# Fitting a nanobody to a bacterial DUF2185 protein

A glutamate beside a patch of leucines marked the site studied on this target, a bacterial DUF2185 domain-containing protein. A nanobody binder had to accommodate both that negative charge and the nonpolar surface next to it.

Target sequence: MLNQIQIAGLPKPMDSWPFDQSPDCAVITLRQILDGTAAILEVSHDSDDHGWQFMTPGDPKEEDLVLICFSHLIELDSSLLELAQLEPGWIATRVSPGKPWRCEPNPDEAR

Starting nanobody: QVQLVESGGGLVQAGASLRLSCAASGSFDGFIAVVMGWYRQAPGKQRELVAAIFPGGRYTNYADSVKGRFTISRDRAKNMVYLQMNSLKPEDTAVYYCNFVMLTLTERRDSWGQGTQVTVSS

Structure prediction before any mutation:
Amino acid sequence: MLNQIQIAGLPKPMDSWPFDQSPDCAVITLRQILDGTAAILEVSHDSDDHGWQFMTPGDPKEEDLVLICFSHLIELDSSLLELAQLEPGWIATRVSPGKPWRCEPNPDEAR
Amino acid sequence: QVQLVESGGGLVQAGASLRLSCAASGSFDGFIAVVMGWYRQAPGKQRELVAAIFPGGRYTNYADSVKGRFTISRDRAKNMVYLQMNSLKPEDTAVYYCNFVMLTLTERRDSWGQGTQVTVSS
Repeated sequence: MLNQIQIAGLPKPMDSWPFDQSPDCAVITLRQILDGTAAILEVSHDSDDHGWQFMTPGDPKEEDLVLICFSHLIELDSSLLELAQLEPGWIATRVSPGKPWRCEPNPDEAR
Repeated sequence: QVQLVESGGGLVQAGASLRLSCAASGSFDGFIAVVMGWYRQAPGKQRELVAAIFPGGRYTNYADSVKGRFTISRDRAKNMVYLQMNSLKPEDTAVYYCNFVMLTLTERRDSWGQGTQVTVSS
């Protein structure tokens, strides 16, 4: 770990963008997340298009699905920067804001 | 433009199964997210959601009247969506429509198939 960091150089400051999609890339979320009535508790990073989805548990209605620029979503919840290394085809879940993320391969990828 | 064509409808007896298919053709140019779904409309009633599958496939939504009996699925490589309908009841008699809701950052557009008739006799 440390030798790789020393060889590869230091990571850029936080004003550099750490995700694999541009800050202007559209990401998927829910209206209730944008209005603050629901927390981001589930994140998926899709293997086929490297897309990102930021969701909450439950059965969403199609009318609640919205797109937003990636950078604007990060401004709403900067704890999502912790997931910059989440690989395509993986999901991250947490019990509540401020709790650790649990990352695993997405079992629904093929669906 | 995306065009949707349903197939698999028909006349069956109560308790039977049917599988509906929806083939999508054309261009999704510019659309980033697609919700794929099935709606139905019985004579004299309003069109109602039956099942929807959301981008990435993790999330689905079913009408209460079909939960446990109907299953939506998709084949992304073929641009197909399916509705497996088990334990059919006369109350499931309707025209079934395939629906894609397509989104960009600024636009939402629906595409609908022409529908396929499902008739369940007692």

All structures and binding outcomes here were computational estimates, and none was measured. Numbering runs sequentially along each chain, without an antibody scheme. Every substitution was made in the binder, on the best design so far.

## 1. Phe54→Gln/Gly57→Arg/Leu103→Trp

In CDR2, Phe54 lay against target Pro60, Lys61, Glu62 and Leu65, and the Gly57 backbone hydrogen-bonded to target Arg111. In CDR3, Leu103 touched target Leu65 and Leu67. After these substitutions, the predicted interface was far less stable.

The pose shifted. Gln54 bonded to the target's Pro60 backbone, Arg57 formed a salt bridge with target Glu42, and Trp103 added target Val66. Lost aromatic packing may have outweighed these gains, although no substitution was isolated.

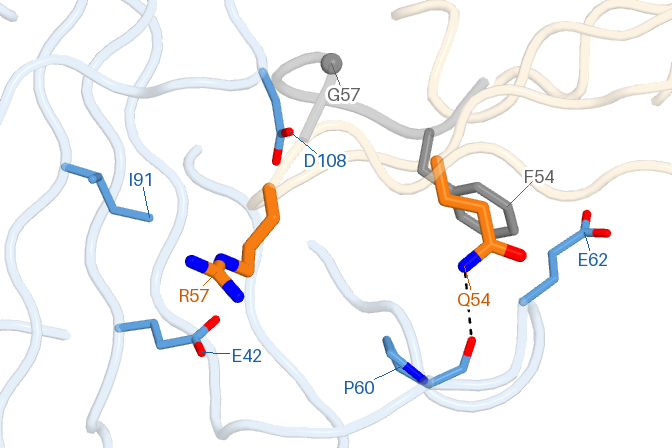
Gly57→Arg and Phe54→Gln near target Glu42, Pro60 and Glu62, with the old binder laid onto the new pose; old side chains are gray, new ones orange and target residues blue. Here and below, any dashes link polar atoms that lie close in one sampled model; only those that persist from model to model count as bonds in the text.

## 2. Leu103→Ile

Leu103, resting on target Leu65 and Leu67, was exchanged for its isomer. So edited, the binder was expected to bind less strongly.

Ile103 touched both leucines, but CDR2 lost backbone hydrogen bonds to target Gln53 and Arg111 while gaining one to Asn106. The local contacts did not explain the decline.

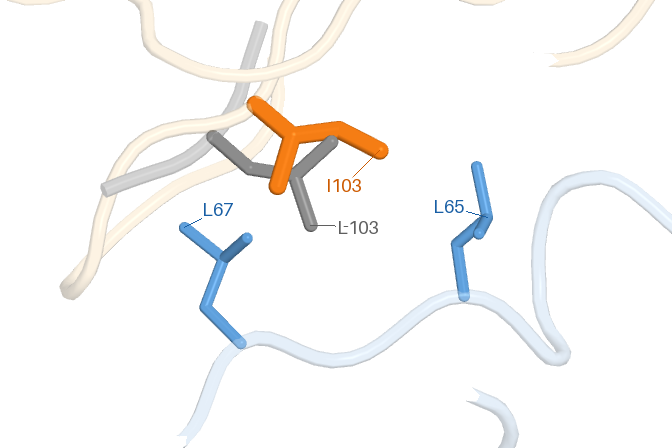
Leu103→Ile beside target Leu65 and Leu67.

## 3. Pro55→Leu

Pro55 in CDR2 sat on target Ile28 and made a backbone hydrogen bond to target Gln53. For Pro55→Leu, computed binding was lower.

Leucine kept the Ile28 contact but lost the bond. Proline's ring restricts the backbone and may have held the loop in a suitable shape.

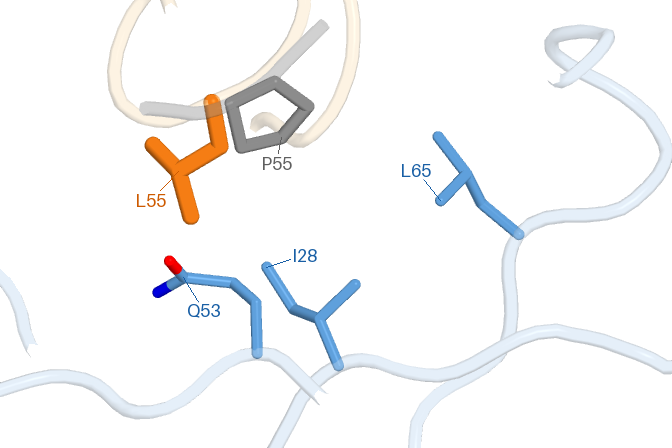
Pro55→Leu with target Ile28, Gln53 and Leu65.

## 4. Tyr59→Ile

Tyr59 in CDR2 hydrogen-bonded to target Glu42 and leaned on target Met55 and Pro60. All told, this variant was predicted to bind more strongly, and it was carried forward.

Ile59 kept the nonpolar contacts without the hydrogen bond. CDR2's backbone bonds rearranged, and framework Arg74 gained a salt bridge to target Asp108. A smaller hydrophobic side chain perhaps let the binder settle more comfortably.

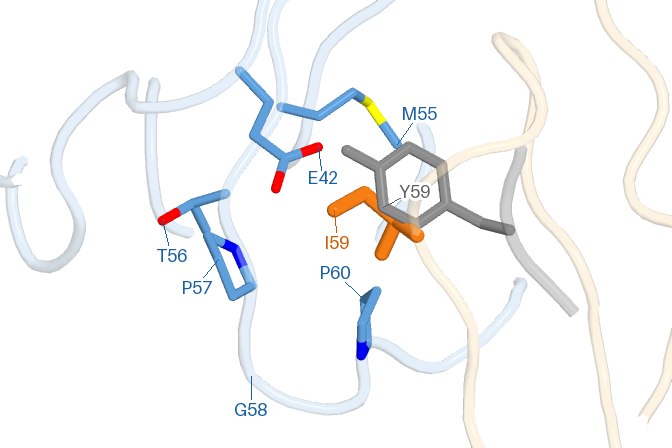
Tyr59→Ile near target Glu42, Met55 and Pro60.

## 5. Ile32→Val/Phe54→His/Asn61→Val

Ile32 in CDR1 touched target Ile28 and Leu67, Phe54 covered target Pro60 through Glu62, and Asn61 in CDR2 bonded to the target's Pro60 backbone. Once these substitutions were made, the modelled binder held far more loosely.

In a shifted pose, Val32 met target Ala26 and Ile28, His54 met target Glu62 and Leu65, and Val61 only grazed Glu62. The more polar ring and the missing amide were both plausible causes.

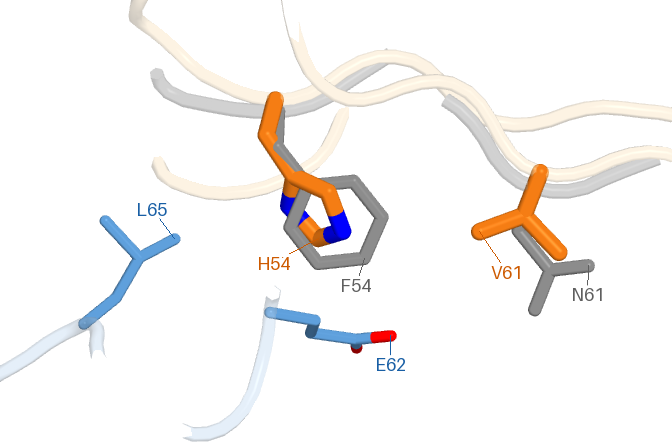
Phe54→His and Asn61→Val near target Glu62 and Leu65, with the old binder laid onto the new pose.

## 6. Pro55→Val

Pro55 now nestled against target Ile28, Gln53 and Leu65. With valine there, the computed interface was less stable.

Val55 no longer reached target Leu65, the pose moved, and binder Gly56 lost its bond to target Asn106. As with leucine, hydrophobicity apparently could not replace proline's shape.

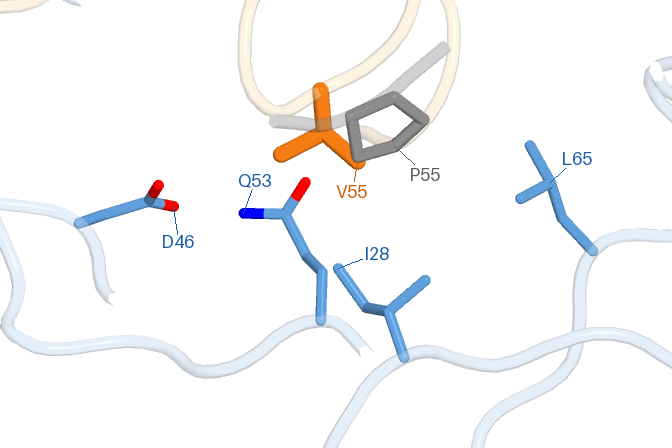
Pro55→Val among target Ile28, Asp46, Gln53 and Leu65.

## 7. Leu105→Phe

Leu105 in CDR3 touched target Leu67. Given phenylalanine instead, the binder was expected to bind about as strongly, and the substitution was set aside.

The ring also reached target Ala26 and Ile68, so wider contact alone brought no clear predicted gain.

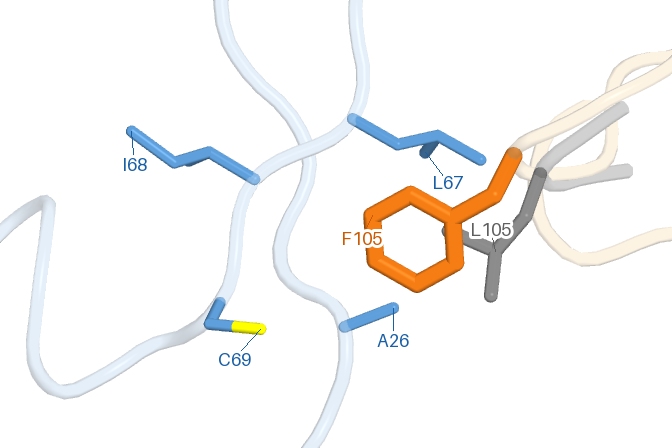
Leu105→Phe beside target Ala26, Leu67 and Ile68.

## 8. Ala33→Gly

Ala33 in CDR1 rested on target Ile28. For Ala33→Gly, predicted binding was steady, and alanine stayed.

Gly33 made no consistent contact, while binder Leu103 picked up target Val66 and Leu67. The methyl group probably contributed little, or its loss was offset.

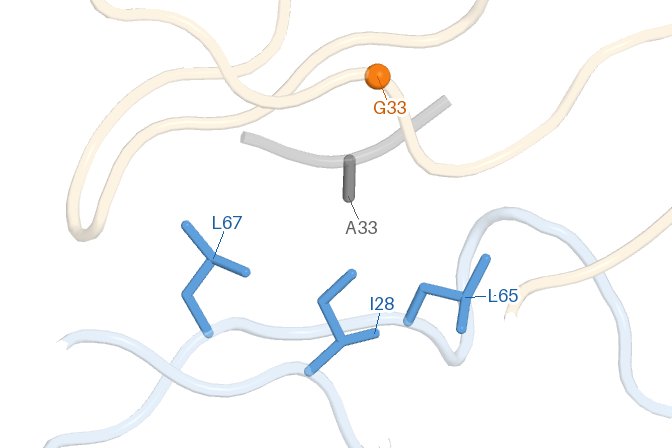
Ala33→Gly near target Ile28, Leu65 and Leu67.

## 9. Phe54→Asn/Pro55→Tyr

Phe54 covered target Pro60 through Glu62, while Pro55 met target Ile28, Gln53 and Leu65. Overall, the variant was predicted to bind far more weakly.

No reliable pose emerged, so new contacts could not be assigned. Removing both the phenyl ring and the loop's constraint may have spoiled the fit of CDR2.

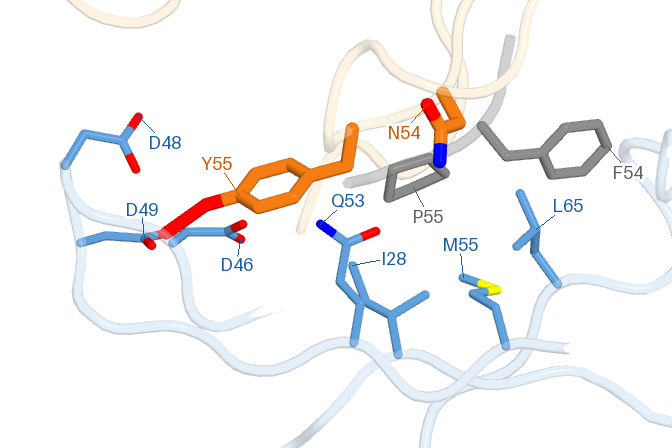
Pro55→Tyr and Phe54→Asn with target Ile28, Gln53, Met55 and Leu65.

## 10. Val35→Ile/Leu105→Phe

Val35 in CDR1 touched target Glu62, and Leu105 touched target Leu67. With both replaced, the modelled binder held more tightly and became the best design so far.

Ile35 extended to target Leu65, and Phe105 again added target Ala26 and Ile68. Since Phe105 alone had made little difference, isoleucine's extra carbon probably helped, by itself or together with the ring.

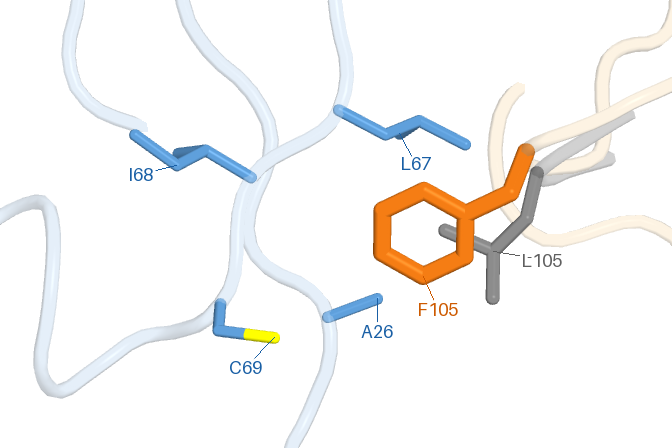
Leu105→Phe with target Ala26, Leu67, Ile68 and Cys69.

## 11. Phe54→Ala/Asn61→Gln/Thr104→Pro

Phe54 spanned target Met55 and Pro60 through Glu62, Asn61 bonded to the target's Pro60 backbone, and Thr104 in CDR3 brushed target Leu67. The predicted interface after these substitutions was far less stable.

The binder could not be placed with confidence. Losing the ring was a likely cause, although a longer amide or a stiffened CDR3 could also have mattered.

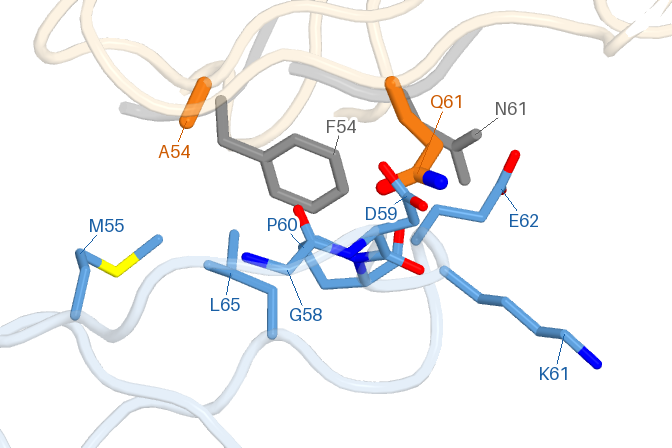
Phe54→Ala and Asn61→Gln near target Met55, Pro60 and Glu62, with the variant laid onto the earlier design's pose.

## 12. Ile32→Val/Pro55→Gly

Ile32 contacted target Ala26 and Leu67, and Pro55 contacted target Ile28 and Leu65. Trimmed at both positions, the binder was expected to bind far less strongly.

Val32 merely skimmed target Ile28, and Gly55 scarcely reached target Ser44, Gln53 and Met55. Thinner packing and a more flexible loop were plausible reasons.

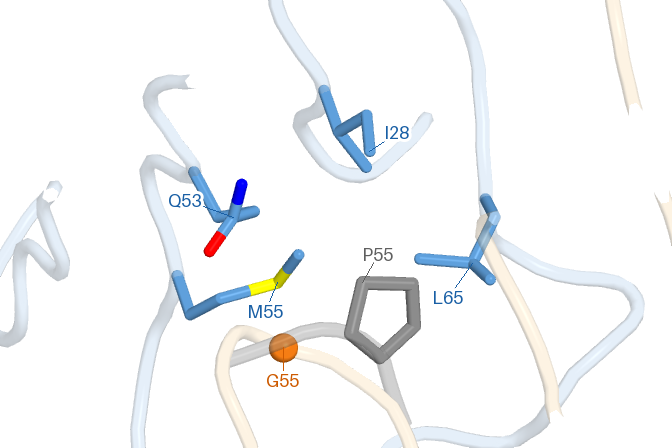
Pro55→Gly beside target Ile28, Gln53, Met55 and Leu65.

## 13. Leu103→Ile/Thr104→Ser/Asp110→Lys

In CDR3, Leu103 touched target Leu65, Thr104 brushed target Leu67, and Asp110 sat near the likewise negative target Glu62. For this combination, computed binding was higher, and all three substitutions were kept.

Ile103 touched both leucines, and Ser104 remained peripheral. Lys110 formed a salt bridge with target Glu62, while binder Arg108 lost its own bridge and Tyr39 its hydrogen bond there. Relief of charge repulsion was a reasonable explanation, but it was not tested alone.

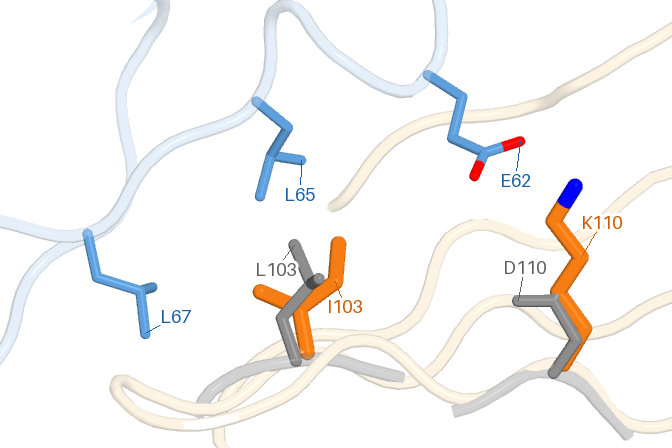
Leu103→Ile and Asp110→Lys with target Glu62, Leu65 and Leu67.

## 14. Ile59→Tyr/Lys110→Tyr

Ile59 lay on target Met55 and Pro60, and Lys110 paired with target Glu62. On balance, the variant was predicted to bind more weakly.

Tyr59 made broader contact and regained its bond to target Glu42, while Tyr110 hydrogen-bonded to target Glu62. The result agreed with the earlier preference for Ile59, though the lost positive charge may have contributed.

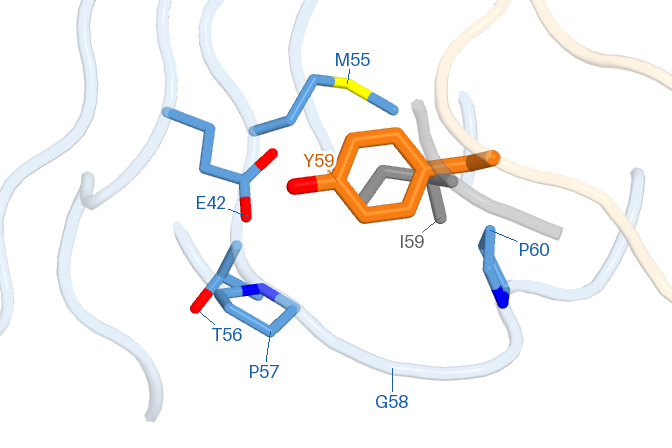
Ile59→Tyr near target Glu42, Met55, Thr56, Pro57 and Pro60.

## 15. Ile103→Leu

Ile103 rested on target Leu65 and Leu67. Once leucine was restored, the modelled binder held about as before, so isoleucine stayed.

Leu103 added target Val66, while binder Phe54 lost target Leu65. Ile103 was therefore unlikely to have driven the gain in variant 13, and its cost in variant 2 seemed to depend on context.

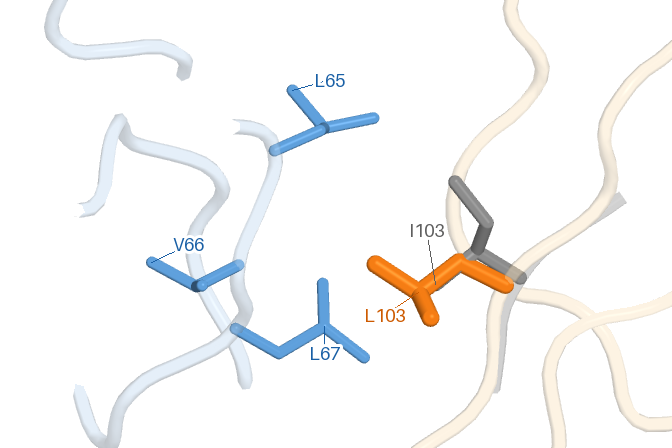
Ile103→Leu beside target Leu65, Val66 and Leu67.

## 16. Ser104→Ile/Phe105→Ser/Arg108→Lys

Ser104 grazed target Leu67, and Phe105 covered target Ala26, Leu67 and Ile68. Arg108, also in CDR3, bonded to the backbone of target Glu62 and Leu65. After these substitutions, the computed interface was far less stable.

Ile104 found no lasting contact, Ser105 hardly reached target Leu67, and Lys108 kept only the Glu62 backbone bond. Uncovering the hydrophobic patch probably hurt, as may the loss of arginine's branched hydrogen-bonding group.

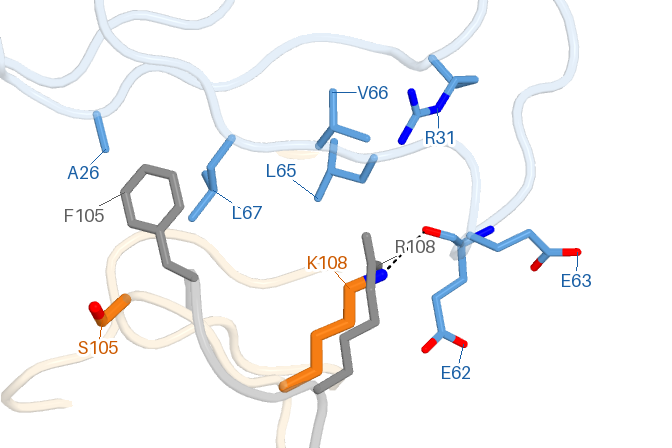
Arg108→Lys and Phe105→Ser near target Ala26, Glu62, Leu65 and Leu67.

## 17. Ile35→Val/Lys110→His

Ile35 touched target Glu62 and Leu65, and Lys110 paired with that glutamate. With this pair of substitutions, the binder was expected to bind about as strongly, and neither was kept.

Val35 retained both contacts. His110 made only glancing contact with target Glu62, but binder Arg108 recovered its salt bridge, perhaps compensating. Neither Ile35 nor Lys110 appeared indispensable here, and removing Asp110 may have mattered more than adding lysine.

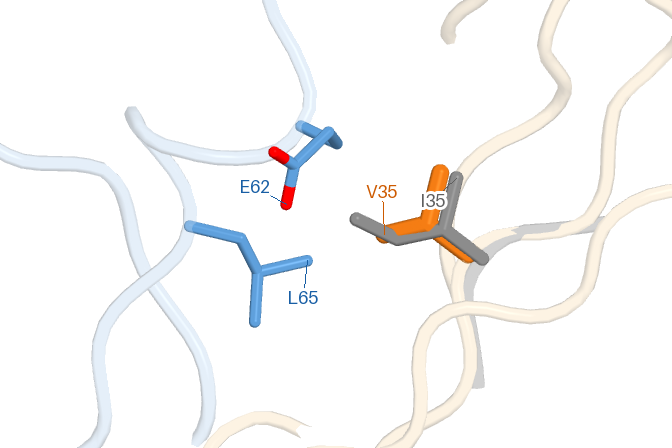
Ile35→Val beside target Glu62 and Leu65.

## 18. Ile35→Leu/Phe54→Ile/Gly56→Ser

Ile35 met target Glu62 and Leu65, and Phe54 spanned target Met55, Pro60 through Glu62, and Leu65. The backbone of Gly56 in CDR2 bonded to target Asn106. All told, this variant was predicted to bind far more weakly.

Leu35 and Ser56 preserved their predecessors' contacts, whereas Ile54 kept only target Met55. This suggested, without isolating the cause, that a branched aliphatic chain could not replace the flat ring.

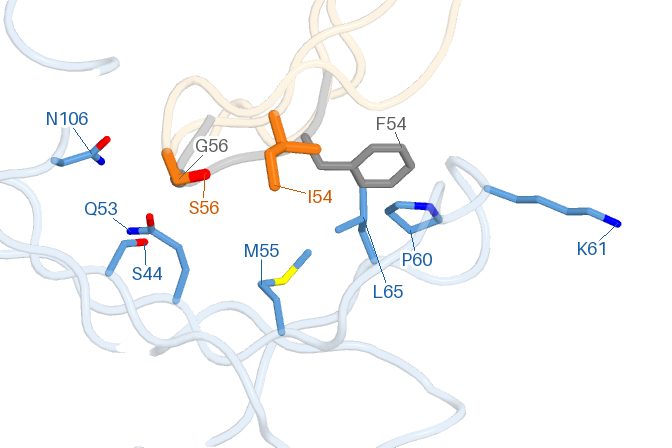
Phe54→Ile and Gly56→Ser with target Met55, Pro60, Leu65 and Asn106.

## What this target asked of a binder

Variant 13 was the best design overall, with far better predicted binding than the start and a confidently modelled interface. It carried Val35→Ile/Tyr59→Ile/Leu103→Ile/Thr104→Ser/Leu105→Phe/Asp110→Lys.

Final nanobody: QVQLVESGGGLVQAGASLRLSCAASGSFDGFIAVIMGWYRQAPGKQRELVAAIFPGGRITNYADSVKGRFTISRDRAKNMVYLQMNSLKPEDTAVYYCNFVMISFTERRKSWGQGTQVTVSS

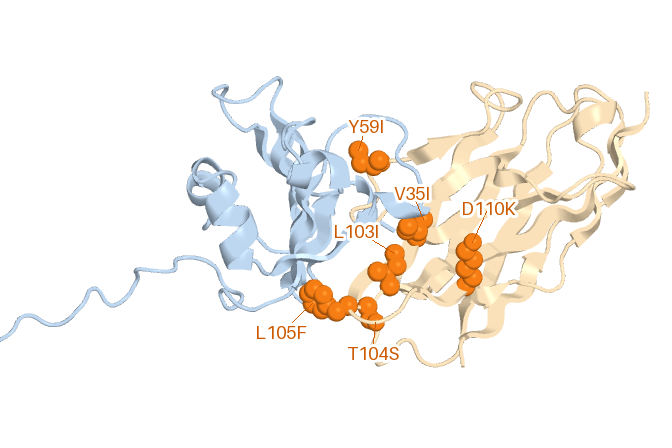
The whole final complex, with the target pale blue, the binder pale orange and side chains that differ from the start as orange spheres.

The predictions favored a CDR2 with Phe54 spread over the target's Pro60 to Glu62 stretch, Pro55 against target Ile28 and Leu65, and isoleucine rather than tyrosine at 59, on target Met55 and Pro60. Binder positions 32, 35, 103 and 105 suited hydrophobic side chains, covering target Ala26, Ile28, Leu65, Leu67 and Ile68.

Near target Glu62, the favored design offered backbone hydrogen bonds from Arg108 and a nonacidic residue at 110. Around the rim, binder Asn61 bonded to the target backbone, and Arg58, Lys67, Arg74 and Arg76 paired with target carboxylates, although these basic residues were never varied.

The predictions disfavored replacing Pro55 and every combination that removed Phe54, though Phe54 was never changed alone. More tentatively, they argued against a small polar residue at binder position 105 or a negative charge at 110. Extra contacts alone did not reliably improve predicted binding.